Researcher: The target is the chaperone NapD from Halieaceae: MRLTRRALLRGDTAGGGVHISSLVVHCRPELIATIIPAIEALPDASVPEHSEAGKLVVLLETANEGAVMERISALEALSGVISVALVYHQIDDETETELETGSHE

The starting minibinder is: DLKELLEALFERILRAAKEGNPPKALALFPALMELYMEEIEGGEDEEEIEELYEEEFEQMEELIEELKKKKQ

Modeller: All structures and binding outcomes here are computed predictions, not measurements.

Researcher: Briefly, what is the predicted binding consequence of D1S/L26I/A31V?

Modeller: Improvement. In binder helix 2, V31 rests against target V57 and V87, which alanine only grazed, and I26 settles against target Y88. At the N-terminus, S1 gains a backbone hydrogen bond to target E52. Fuller hydrophobic packing plausibly helps, though no mutation is isolated. This becomes the parent sequence.

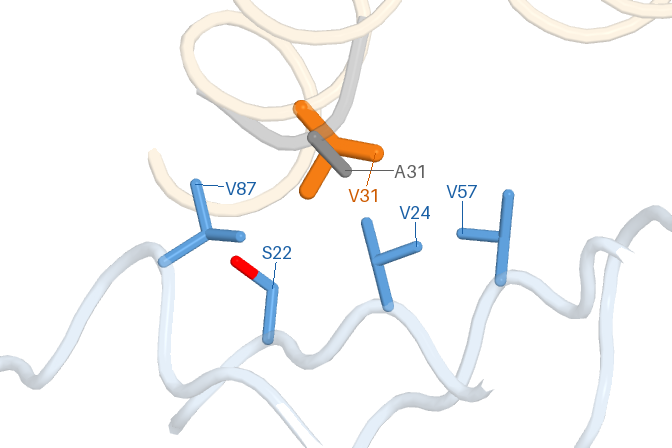
A31V near target S22, V24, V57 and V87, with the old side chain gray, the new one orange and target residues blue. Dashes in these pictures mark polar contacts in a single prediction; the description keeps to bonds found in a majority of the models.

Researcher: Should E4I/V31E be considered a downgrade from the parent sequence?

Modeller: Yes, a large predicted downgrade, with no reliable binding geometry. Removing binder E4 could relieve repulsion from target E52, but E31 would put a charge against target V57 and V87. Burying that carboxylate is the likelier problem.

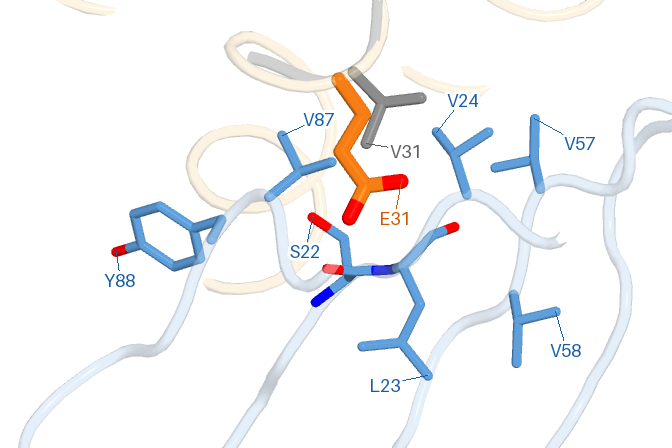
V31E overlaid on the parent pose, near target V24, V57 and V87.

Researcher: Is S1Q/E4H/V31L a poorer binder?

Modeller: Yes, it is predicted to be poorer. Binder L31 reaches additional target residues, S22, L23 and V24, but binder L28 loses target L59. Q1 drops the hydrogen bond to target E52, and H4 makes no lasting contact. Leucine may be too bulky here, although the other mutations could contribute.

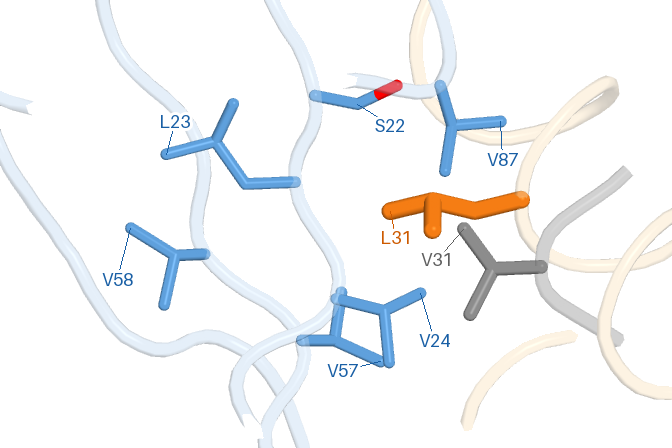
V31L among target S22, L23, V24, V57 and V87.

Researcher: What does P23R/K68R do to predicted binding?

Modeller: Essentially nothing. In binder helix 2, R23 keeps proline's contact with target I20 and adds a salt bridge to target D92, while R68 in helix 3 only brushes target Y88. Solvent-exposed salt bridges often gain little, which may apply here.

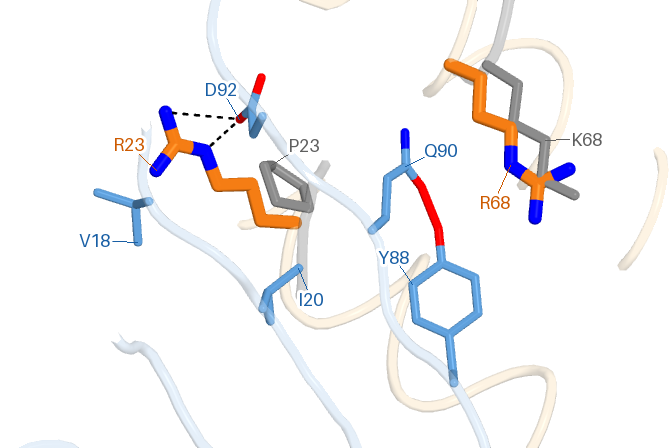
P23R/K68R with target I20, Y88 and D92.

Researcher: Is K3P/P23R/E65A a downgrade?

Modeller: No, a lateral move in the predictions. Binder R23 again pairs with target D92 but leaves I20, and positions 3 and 65 stay off the interface. Binder S1 and L35 lose their contacts with target E52 and V24, at no evident net cost.

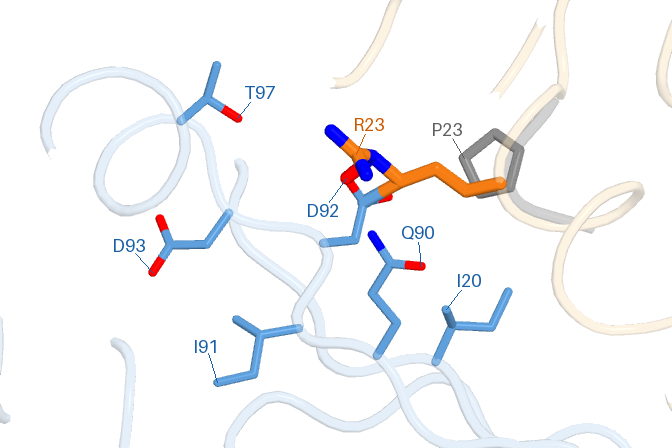
P23R near target I20 and D92.

Researcher: Does P23R/K70A bind more poorly?

Modeller: No, it is modelled as equivalent. Binder R23 trades target I20 for a hydrogen bond to the V18 backbone and the D92 salt bridge. Position 70 has no stable contact either way. The parent sequence stays.

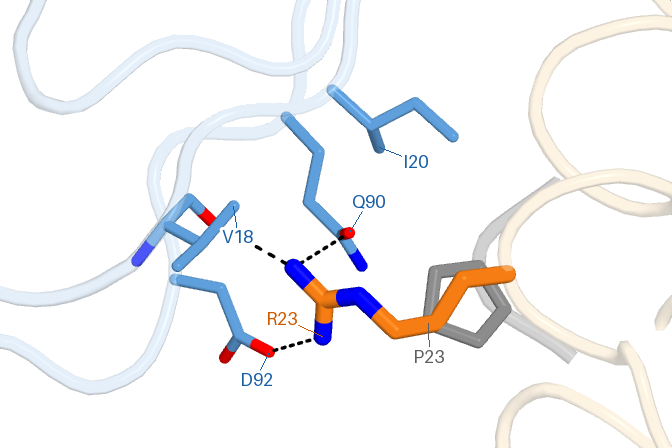
P23R with target V18, I20 and D92.

Researcher: What is the binding consequence of L9H/R12Q?

Modeller: A steep predicted decline, with no dependable placement. In binder helix 1, L9 lay against target E49 and V57, while R12 formed a salt bridge with E49 and a hydrogen bond to the P48 backbone. Histidine is more polar than leucine, and glutamine lacks arginine's charge, so either loss could matter.

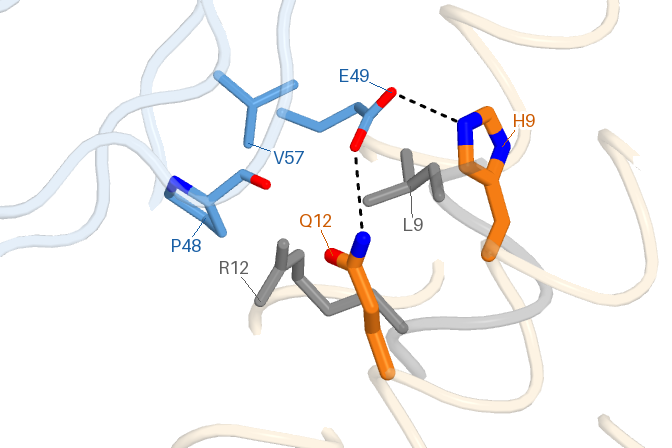
L9H/R12Q with target P48, E49 and V57.

Researcher: Would P23R/P30A/M37E count as a downgrade?

Modeller: No, it is expected to be about level. Binder R23 contacts target I20 and D92, A30 touches target Y88 as proline did, and position 37 remains outside the interface. Binder E34 picks up target V87, without a clear benefit.

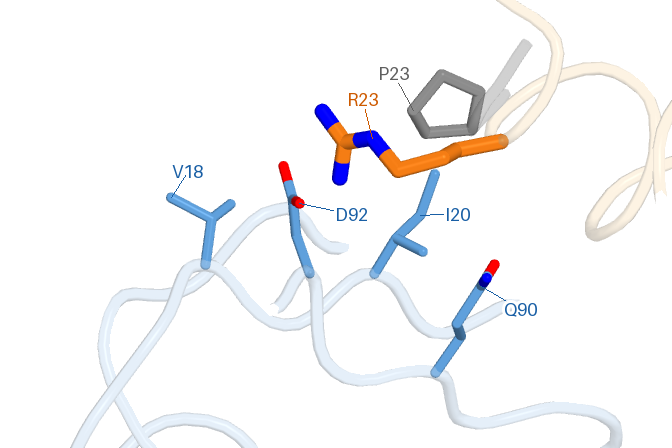
P23R beside target V18, I20, Q90 and D92.

Researcher: Is L14V/P23H/K24R a poorer binder?

Modeller: No, predicted binding is comparable. Binder H23 retains target I20, and position 14 makes no persistent contact. R24, like lysine, lies against target L59 and pairs with E61, so either long, positive side chain seems to suit.

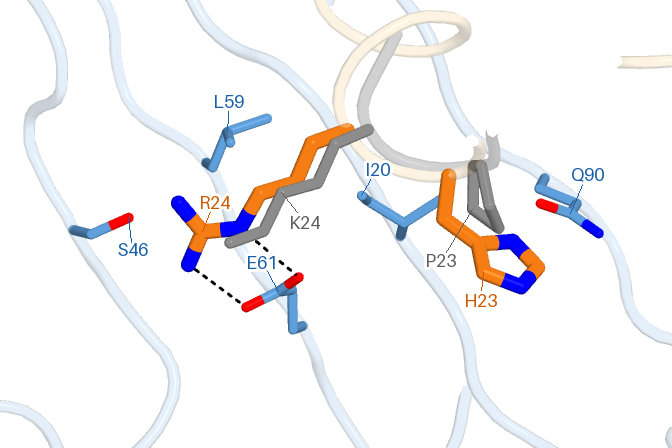
P23H/K24R with target I20, L59 and E61.

Researcher: How does A27D/L28F/L35I affect binding?

Modeller: A large predicted decline, leaving the complex uncertain. Binder A27 nestled against target I20 and Y88, with a backbone hydrogen bond to S22. Aspartate would bring bulk and charge into that close approach. F28 could also crowd target L59, and I35 reshapes the contact with target V24, so the cause is unresolved.

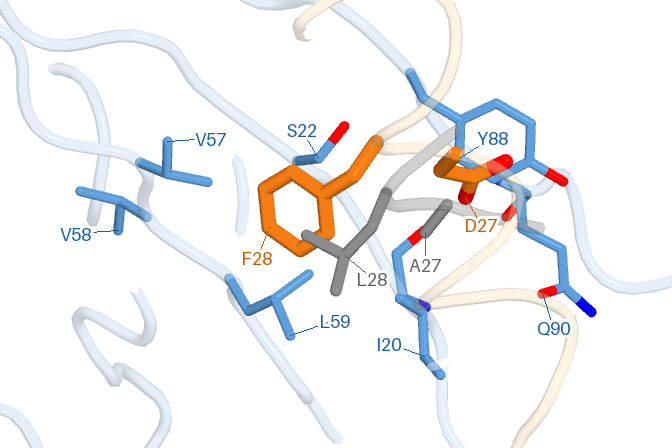
A27D/L28F overlaid on the parent pose, near target I20, S22, L59 and Y88.

Researcher: Is S1Q/L5N/P23I a downgrade?

Modeller: Yes, a large one in the model, and the binder shifts. In helix 1, L5 covered target E49, H50 and S51, whereas N5 holds none of them. Q1 loses target E52, while I23 keeps target I20 and adds D92. Binder L9 and L28 also leave their hydrophobic partners. Since position 23 has tolerated change, I suspect the loss of L5 most.

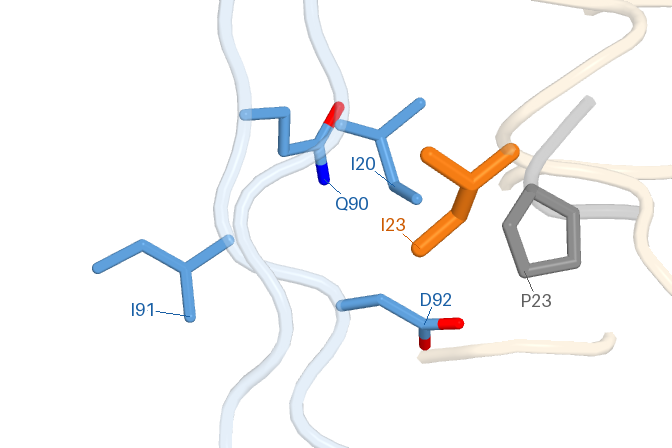
P23I near target I20 and D92.

Researcher: Does E4D/L5Q/L9I bind more poorly?

Modeller: Yes, far more poorly by prediction, with no trustworthy pose. Binder D4 keeps the negative charge that sat near target E52. Q5 makes the contact with target E49 through S51 polar, and I9 changes the shape facing target V57. Disturbing both leucines probably undermines helix 1's fit.

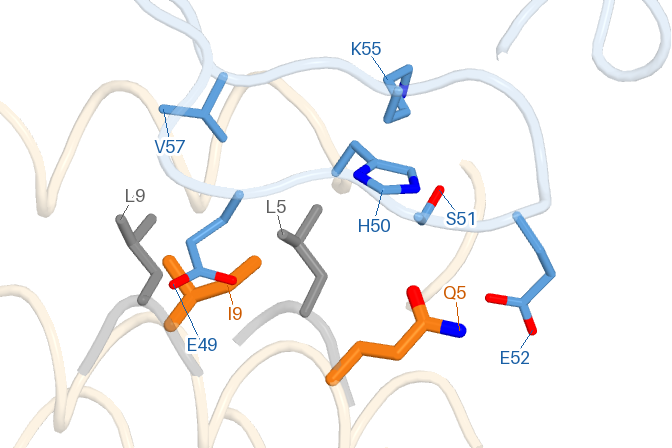
L5Q/L9I overlaid on the parent pose, near target E49, H50, S51 and V57.

Researcher: What is the consequence of L5K/R12F/E38A?

Modeller: A sharp predicted decline, with a shifted pose. Binder K5 loses leucine's contacts. F12 still touches target P48, but cannot supply arginine's hydrogen bond or its salt bridge to target E49. A38 gives up the salt bridge to target K55. These losses may compound one another.

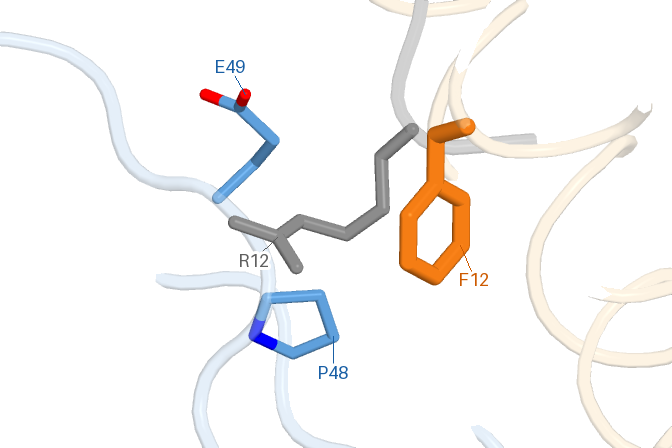
R12F with target P48 and E49.

Researcher: Should P23R/K71E be considered a downgrade?

Modeller: No, a predicted upgrade, and the new parent sequence. Binder R23 exchanges target I20 for hydrogen bonds to Q90 and the V18 backbone. Near the C-terminus, K71 grazed target Q90, while E71 has no lasting contact. Removing lysine may free Q90 for arginine. Earlier P23R designs were level, so arginine alone cannot take the credit.

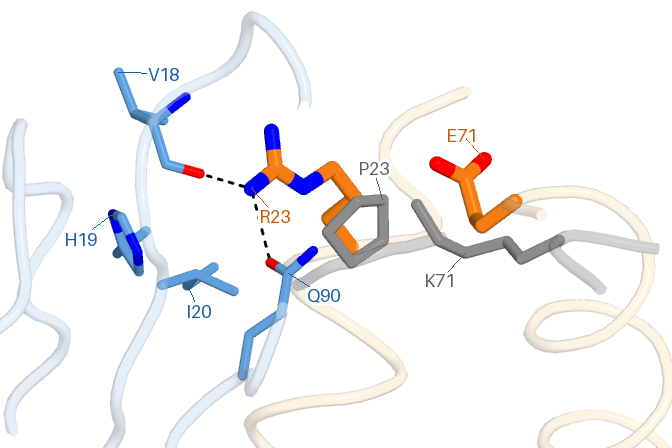
P23R/K71E with target V18, I20 and Q90.

Researcher: Is P30A/E50R a poorer binder than that parent sequence?

Modeller: No, it is predicted to be better, and both mutations carry forward. Binder A30 keeps target Y88, while position 50 in helix 3 stays off the interface. Binder R23, V31 and E34 gain packing with target Q90, S22 and V87, respectively, though L5 loses target S51. Replacing proline may regularize helix 2, but an earlier design containing P30A was level, so the combination may matter.

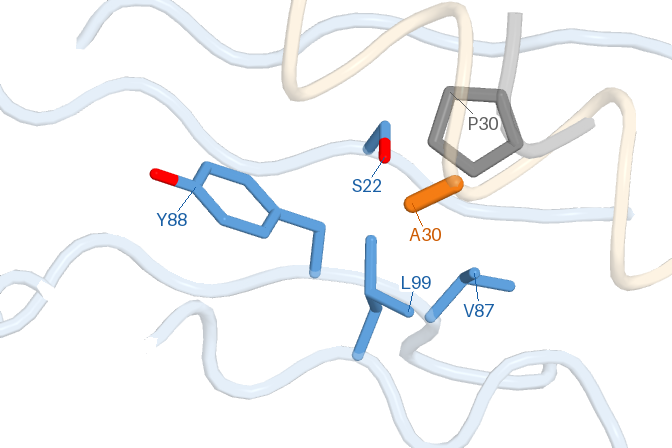
P30A near target S22, V87 and Y88.

Researcher: What does A8T/M37K/E39D do to binding?

Modeller: A large predicted decline. Yet binder T8 still touches target E49, D39 retains the salt bridge to target K55, and position 37 remains uninvolved. The contacts do not explain this result.

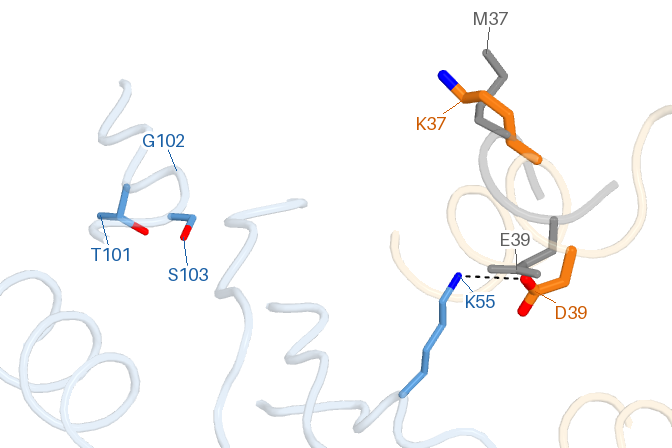
M37K/E39D with target K55 among the residues drawn.

Researcher: Which design is best overall?

Modeller: The one carrying D1S/P23R/L26I/P30A/A31V/E50R/K71E, predicted to bind far better than the start, with a confidently modelled interface: SLKELLEALFERILRAAKEGNPRKAIALFAVLMELYMEEIEGGEDEEEIRELYEEEFEQMEELIEELKKKEQ

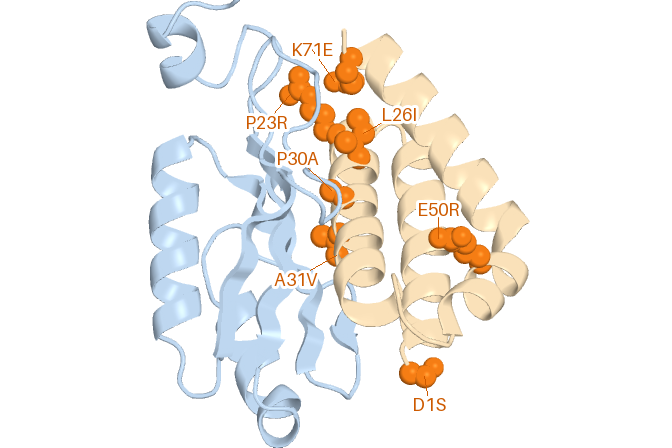
The final complex, with the target pale blue, the binder pale orange and side chains differing from the start as orange spheres.

Researcher: What does this target want from a binder?

Modeller: The predictions favor hydrophobic packing from two helices, flanked by complementary charges. On binder helix 1, they favor leucines at 5 and 9 against target E49, H50 and V57, a small A8, and R12 pairing with target E49.

On binder helix 2, they favor a small A27 by target S22, I26 and A30 against target Y88, and a compact V31 against target V57 and V87. L28 and L35 cover target L59 and V24. Position 24 takes lysine or arginine, position 23 tolerates variety, and E38 and E39 pair with target K55.

Although these mutations all came in combinations, the predictions argue against polar residues at binder 5 and 9, losing R12, and adding charge or bulk at 27 and 31.